The target is acylphosphatase from Thermodesulfobacteriota.

Target sequence: MKTVHIIVEGRVQGVFFRDYTQREAERLNLKGWVRNRPEGSVELVASGTVHQLDSLVEWLQTGSPRSVVTALQVEEILPTEKLPRFEIRYKA

Starting nanobody, numbered sequentially along its chain: EVQLVESGGGLVQAGGSLRLSCAASGSISSVKWTGWYRQAPGKQRVVVASIKSSGSTFYSNSVKGRFTISRDNAKNTVYLQMNSLKPEDTAVYYCWLLDKSGDYYWGQGTQVTVSS

This is the structural model for those sequences.
Amino acid sequence: MKTVHIIVEGRVQGVFFRDYTQREAERLNLKGWVRNRPEGSVELVASGTVHQLDSLVEWLQTGSPRSVVTALQVEEILPTEKLPRFEIRYKA
Amino acid sequence: EVQLVESGGGLVQAGGSLRLSCAASGSISSVKWTGWYRQAPGKQRVVVASIKSSGSTFYSNSVKGRFTISRDNAKNTVYLQMNSLKPEDTAVYYCWLLDKSGDYYWGQGTQVTVSS
């Protein structure tokens, strides 16, 4: 099991990006969360097998149907919390 | 307002090379990220490559090892060297630029066609 922190840059807010990310993460049996950042990017943490995480990163290069993903920043991190599912987090 | 103009697209045989250029016309005080995405007919847009002001790069899995992004800061120009081209690389290639204020600027695109 591995945990990654990902920043998604682009036109990625206001395009249902978090909803599609949750659907894809659930399809892949990943646990974690996704949220919008104030500066316009999308941030997520996901935990799962290397294969599951690689599949998520591949999907994120396309993203939701109306998004334009311009870059990904992927970093492996130590697990800091345990989540029973993949959830959407909201600002404030 | 900044305009981005792509050039260097065209028709090339599989295995060939092309170099795309993206020149900014207009005043830009700073650049955070710049890069390329592409869209093939009937397909969704997908990231190709990007480069930060720091020099750090990102490449999509489909182009790693074949494409190289670079920039000439003096000319406000971004280049995409595309080697070992494949028919699946056929697409309209768009450059983009993100300034430090968080504003994106998008090019009009250049067609790349790779024949088998």
């Amino acid at each position: 099991m591995k945990t990654v922190h990902i920043i998604v840059e682009g036109r990625v807010q206001g395009v249902f990006f978090r909803d599609y990310t949750q659907r894809e993460a659930e399809r892949l049996n990943l646990k974690g969360w996704v949220r919008n950042r104030p500066e316009g990017s999308v941030e997520l943490v996901a935990s799962g097998t290397v294969h599951q995480l690689d599949s998520l990163v591949e999907w994120l290069q396309t993203g939701s149907p109306r998004s334009v993903v311009t870059a990904l920043q992927v970093e492996e991190i130590l697990p800091t919390e345990k989540l029973p599912r993949f959830e959407i987090r909201y600002k404030a | 307002e900044v305009q981005l103009v792509e050039s260097g697209g065209g028709l090339v045989q599989a295995g060939g090379s092309l170099r795309l250029s993206c020149a900014a016309s207009g005043s830009i005080s700073s650049v955070k990220w710049t890069g390329w995405y592409r869209q093939a007919p009937g397909k969704q847009r997908v990231v190709v490559a990007s480069i930060k002001s720091s020099g750090s790069t990102f490449y999509s899995n489909s182009v790693k090892g074949r494409f190289t992004i670079s920039r000439d800061n003096a000319k406000n120009t971004v280049y995409l060297q595309m080697n070992s081209l494949k028919p699946e690389d056929t697409a309209v290639y768009y450059c983009w630029l993100l300034d430090k204020s968080g504003d994106y600027y998008w090019g009009q695109g250049t067609q790349v066609t790779v024949s088998s």

All structures, and all effects of mutations on binding, are computed rather than measured.

Trial 1 introduces S50N+Y104T into the starting nanobody, and predicted affinity is much lower. Tyr104, in the binder's CDR3, originally rests against target Gly10 and Thr70 and hydrogen bonds to both, reaching Gly10 at its backbone. Ser50 in CDR2 only grazes target Thr70 and Ala71. The mutant cannot be placed reliably on the target, and neither mutation can be blamed alone.

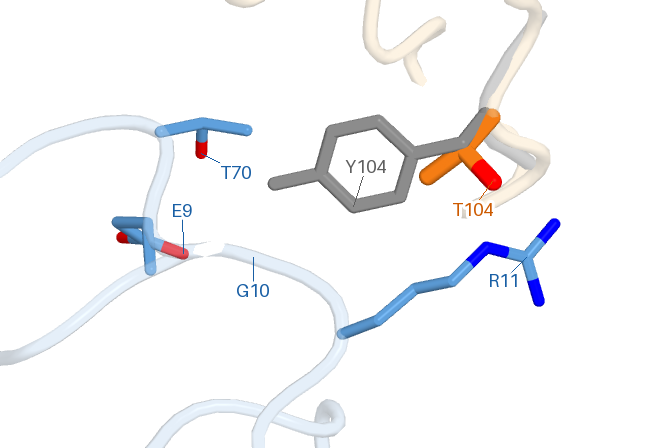
Y104T laid onto the earlier pose, with the old side chain gray, the new one orange and target Glu9, Gly10, Arg11 and Thr70 blue. These views use one predicted model apiece and draw its polar contacts as dashes; the text follows the consensus of the predictions, so the two can differ.

In trial 2, K52S+Y104T is predicted to bind far worse than the start, which remains the working design. Besides the tyrosine, it removes CDR2 Lys52, which hydrogen bonds to target Gln73. Both replacements may be too short to reach the old partners, but no dependable pose emerges to show this.

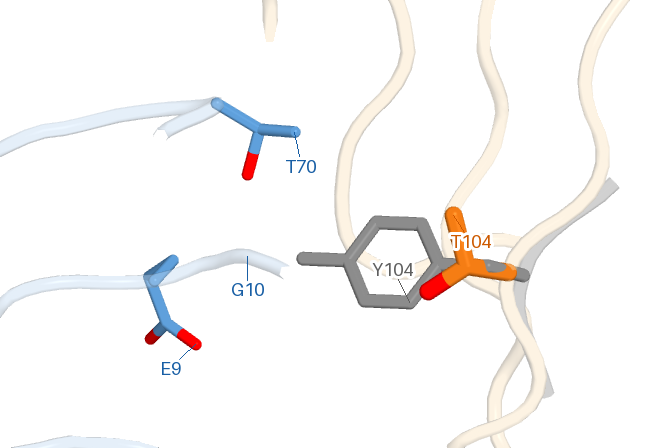
Y104T overlaid on the earlier pose, beside target Glu9, Gly10 and Thr70.

Trial 3 makes Y104S alone, which is predicted to be very harmful. The binding mode is again uncertain, so a change at this position is enough to unsettle the model. A small polar serine probably offers little in place of the ring's contact with target Gly10 and Thr70.

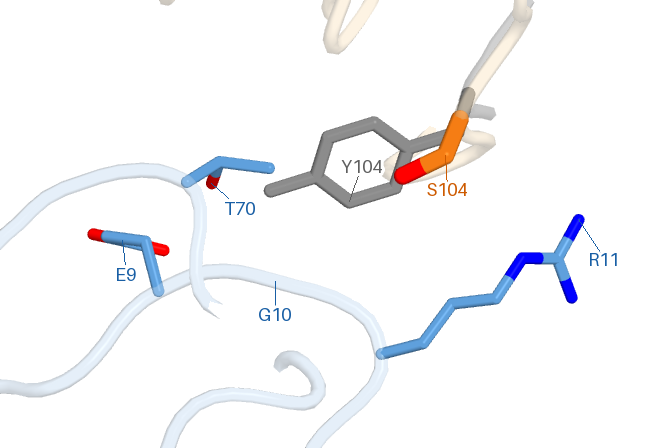
Y104S superimposed on the earlier pose, with target Glu9, Gly10, Arg11 and Thr70.

With F58L+Y104F in trial 4, predicted affinity is far lower. Phe104 keeps the ring but lacks the hydroxyl for side-chain hydrogen bonds, while leucine replaces the CDR2 ring that lies against target Gln61 and Leu72. Either loss could matter, and the modelled complex is too uncertain to reveal new contacts.

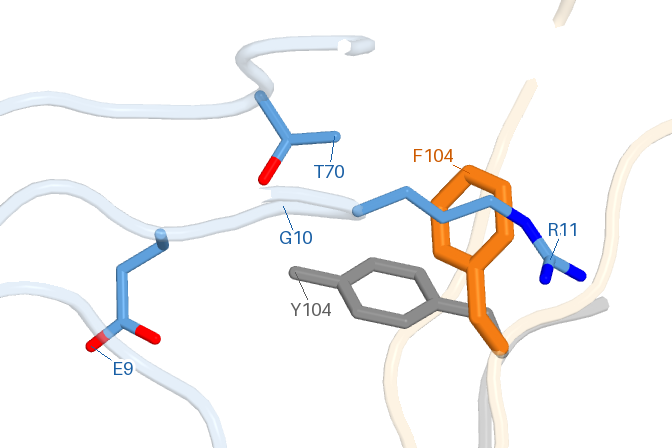
Y104F laid onto the earlier pose, near target Glu9, Gly10, Arg11 and Thr70.

Trial 5, F58N+Y104F, is also predicted to bind much worse. Position 104 again loses its hydroxyl, and a small polar amide is probably a poor partner for target Leu72. No convincing pose is found. Because Y104F comes with a mutation at 58 both times, its own effect is unresolved.

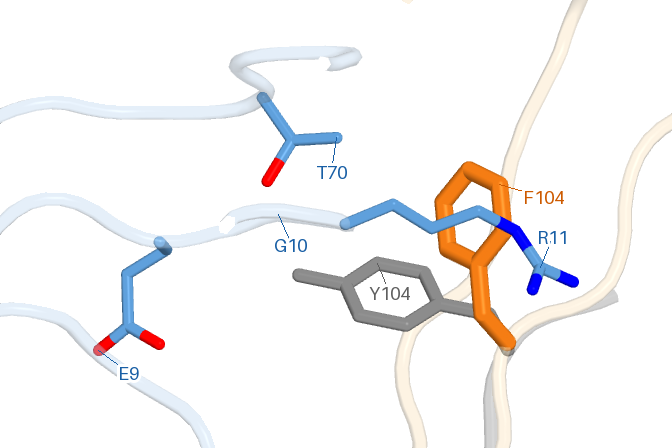
Y104F from this variant on the earlier pose, with target Glu9, Gly10, Arg11 and Thr70.

D103N+Y104T, in trial 6, is predicted to be strongly harmful. Asp103 in CDR3 has no persistent contact with the target, and the mutant has no well-defined placement. The change at 104 is the likelier cause, although neutralizing the aspartate could affect the loop indirectly.

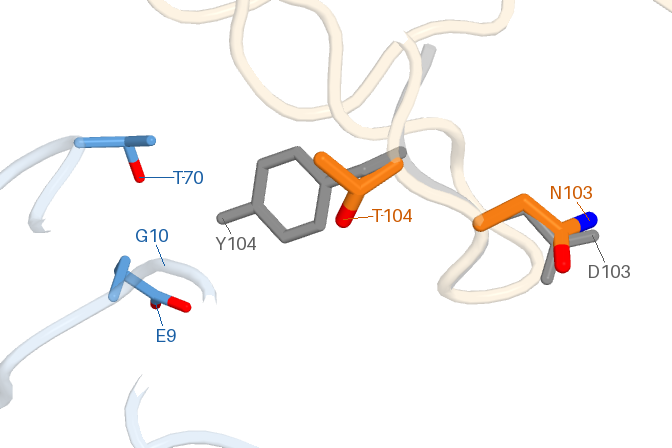
D103N+Y104T overlaid on the earlier pose, beside target Glu9, Gly10 and Thr70.

Trial 7 makes Y104V alone, and predicted affinity is much higher. The pose shifts, and Val104 sits against target Arg11 and Val68 in place of the tyrosine's partners, Gly10 and Thr70. The binder's Trp33, in CDR1, gains contact with target Glu9 and Thr70, including a hydrogen bond to the latter. In the framework, Arg45 stops packing against target Val68, and Asn61 loses its hydrogen bonds to target Glu58 and Gln61.

A compact nonpolar side chain plausibly suits Val68 and the aliphatic part of Arg11 better than polar serine or threonine would, though the gain may owe as much to the wider rearrangement. Y104V is carried into the working design.

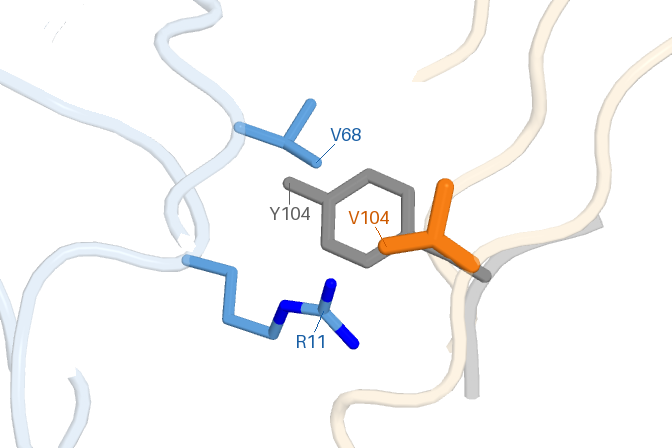
Y104V with the old binder laid onto the new pose, beside target Arg11 and Val68.

In trial 8, W33R+F58W is predicted to bind better. Trp33 lies against target Glu9, Thr70 and Ala71; Arg33 gives up Ala71 and the hydrogen bond to Thr70, but still touches Thr70 and forms a salt bridge with Glu9. The binder's Lys52 loses its own salt bridge to that glutamate. Trp58 keeps the contacts with target Ala71 and Leu72 that Phe58 makes in the shifted pose, and adds a hydrogen bond to the Leu72 backbone, presumably through its indole NH. Either new interaction could explain the gain, and both mutations join the working design.

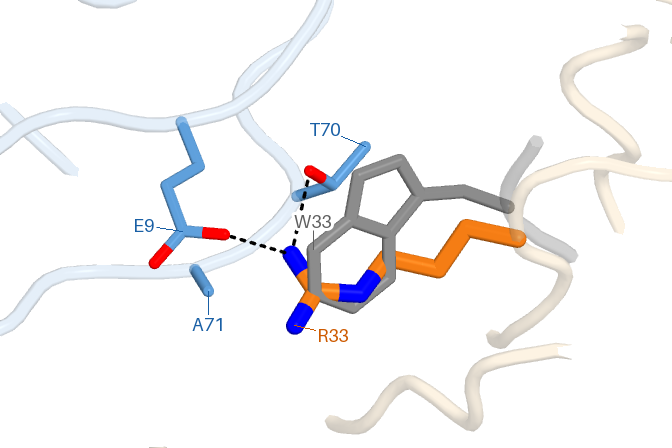
W33R with target Glu9, Thr70 and Ala71.

Trial 9, R33F, lowers predicted affinity. Phenylalanine covers target Glu9, Thr70 and Ala71 but cannot pair with the glutamate's charge. The binder's Lys52 resumes its salt bridge with Glu9 without making up the difference, which suggests that arginine at 33 is the better-placed partner.

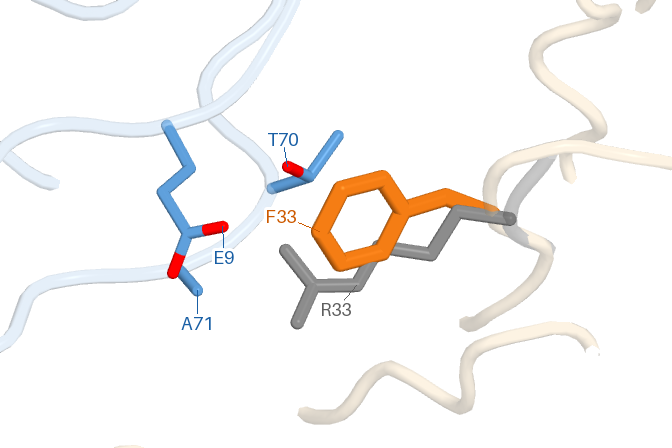
R33F beside target Glu9, Thr70 and Ala71.

For R33M+G102R in trial 10, predicted binding is much worse. Met33 retains only the contact with target Thr70, and binder Lys52 again takes over Glu9. In CDR3, Gly102 skims target Arg11, and Arg102 merely brushes Arg11, Val12 and Gln13. Losing the Arg33 salt bridge probably contributes, but the loss of glycine's flexibility or a new positive charge near Arg11 may also be costly.

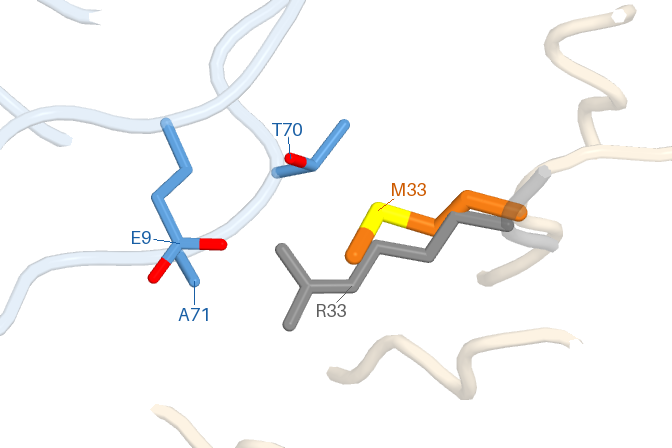
R33M near target Glu9, Thr70 and Ala71.

Trial 11 introduces W96Y, which is predicted to be harmful. Both rings at this CDR3 position lean on target Thr70, so the contacts do not explain the difference. The larger indole may simply fill the space better.

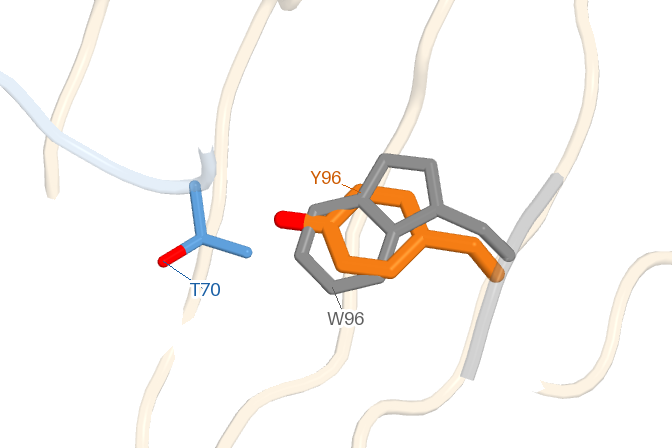
W96Y with target Thr70.

S50F+K52M, in trial 12, gives far lower predicted affinity. In the working design, Ser50 hydrogen bonds to the backbone of target Thr70, while Lys52 is only marginally in contact with target Glu9. Phenylalanine replaces that hydroxyl with a bulky ring, and methionine removes a positive charge near the glutamate. Crowding at 50 is plausible, but there is no trustworthy pose to confirm it.

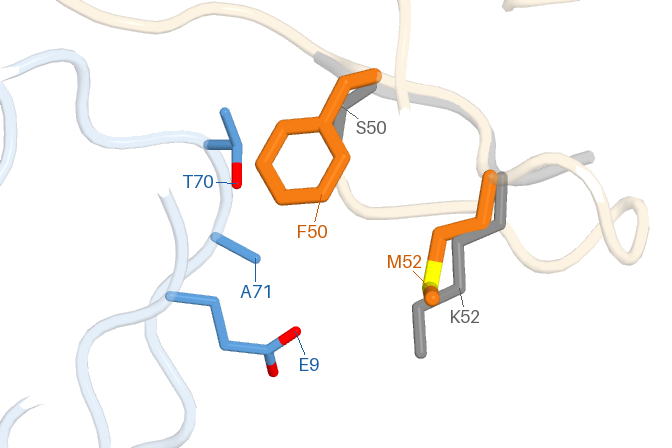
S50F+K52M laid onto the earlier pose, with target Glu9, Thr70 and Ala71.

In trial 13, R33L+K52F is predicted to bind much worse. The pair removes both binder residues seen to form a salt bridge with target Glu9, and the model no longer settles on a clear complex. Surrounding a carboxylate with hydrophobic side chains is probably unfavorable.

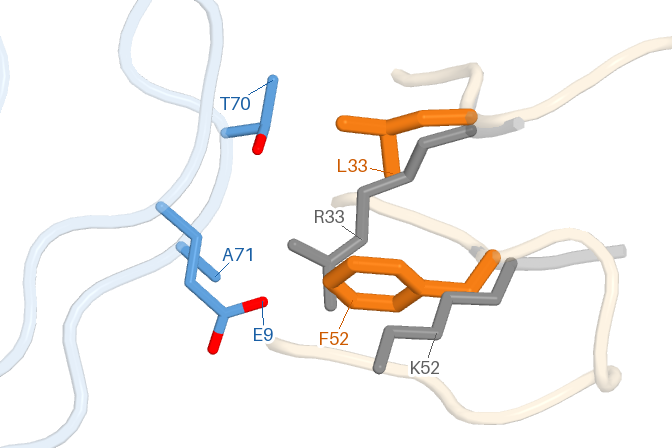
R33L+K52F superimposed on the earlier pose, near target Glu9, Thr70 and Ala71.

Trial 14, W58F+V104T, is predicted to be very harmful. Phenylalanine lacks the side-chain donor for the hydrogen bond to the backbone of target Leu72. Threonine matches valine in shape but would bring a hydroxyl to the contact with target Arg11 and Val68. The mutant's placement is uncertain, and the two effects cannot be separated.

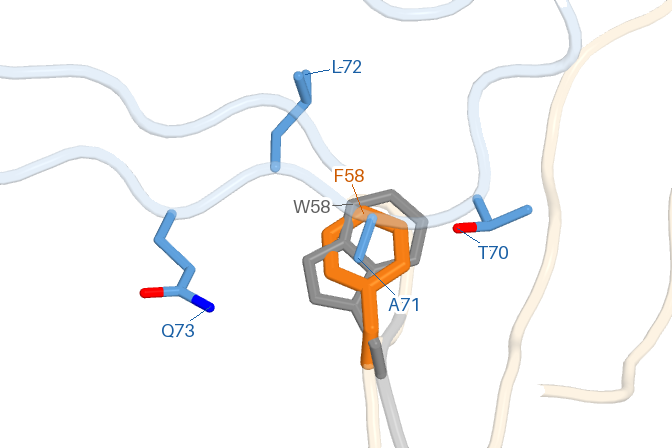
W58F with target Thr70, Ala71, Leu72 and Gln73.

With W58V alone in trial 15, predicted affinity is much lower. No reliable binding mode is found. Valine is hydrophobic, but it is probably too small to span target Ala71 and Leu72, and its side chain cannot hydrogen bond to their backbone.

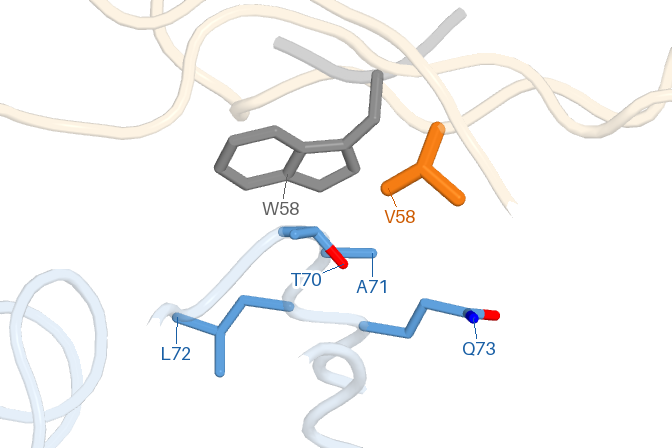
W58V beside target Thr70, Ala71, Leu72 and Gln73.

In trial 16, R33F+W58F is predicted to bind far worse. Phe33 contacts target Glu9, Thr70 and Ala71, leaving the salt bridge to binder Lys52. Phe58 still rests on target Ala71 and Leu72, but the backbone hydrogen bond is gone. The drop is larger than for R33F alone, which suggests that Trp58 makes its own contribution through that bond or its larger ring.

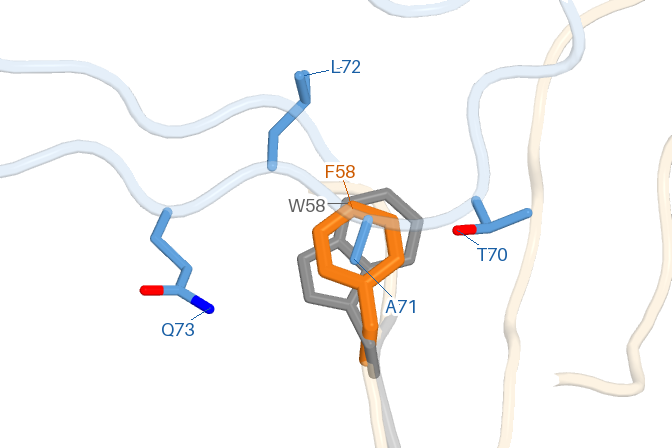
W58F from this variant, near target Thr70, Ala71, Leu72 and Gln73.

The best design overall is that of trial 8, which carries W33R+F58W+Y104V. Its interface is modelled with confidence, and it is predicted to bind far better than the starting nanobody.

Final sequence: EVQLVESGGGLVQAGGSLRLSCAASGSISSVKRTGWYRQAPGKQRVVVASIKSSGSTWYSNSVKGRFTISRDNAKNTVYLQMNSLKPEDTAVYYCWLLDKSGDVYWGQGTQVTVSS

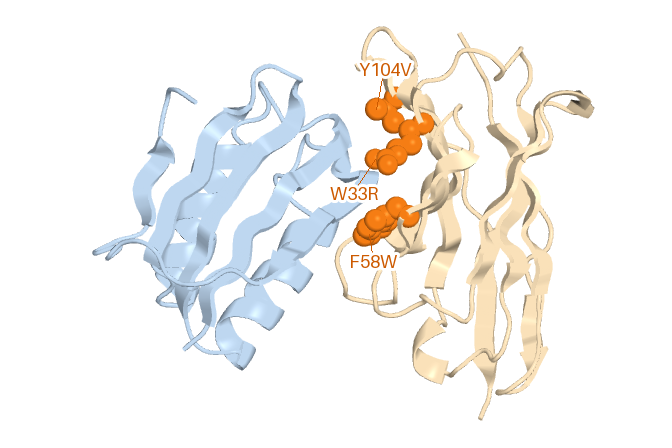
The whole final complex, with the target pale blue, the binder pale orange and the side chains of W33R+F58W+Y104V as orange spheres.

The predictions favor a binder that covers the target strand from Val68 to Leu72, hydrogen bonds to its backbone and supplies a positive charge for Glu9. On the binder, this means arginine at 33 for the salt bridge, tryptophan at 58 for both packing and a hydrogen bond at target Leu72, and a compact nonpolar valine at 104 against target Arg11 and Val68. Tryptophan is preferred to tyrosine at 96, over target Thr70, whose backbone is bonded by the binder's small Ser50.

Framework residues complete the modelled interface, although none is varied here. Binder Tyr37 and Trp106 meet target Val68, and Tyr37 also hydrogen bonds to the backbone of target Val69. The binder's Gln44 to Val47 segment lies along target Gln61 and Thr62, with Arg45 bonding to the backbone of target Pro65 and Ser67.

The predictions disfavor hydrophobic replacements for Arg33, smaller side chains lacking a hydrogen-bond donor at 58, and serine at 104. Threonine at 104, a bulky ring at 50 and hydrophobic residues at 52 also fare poorly, but each is tested only alongside another mutation.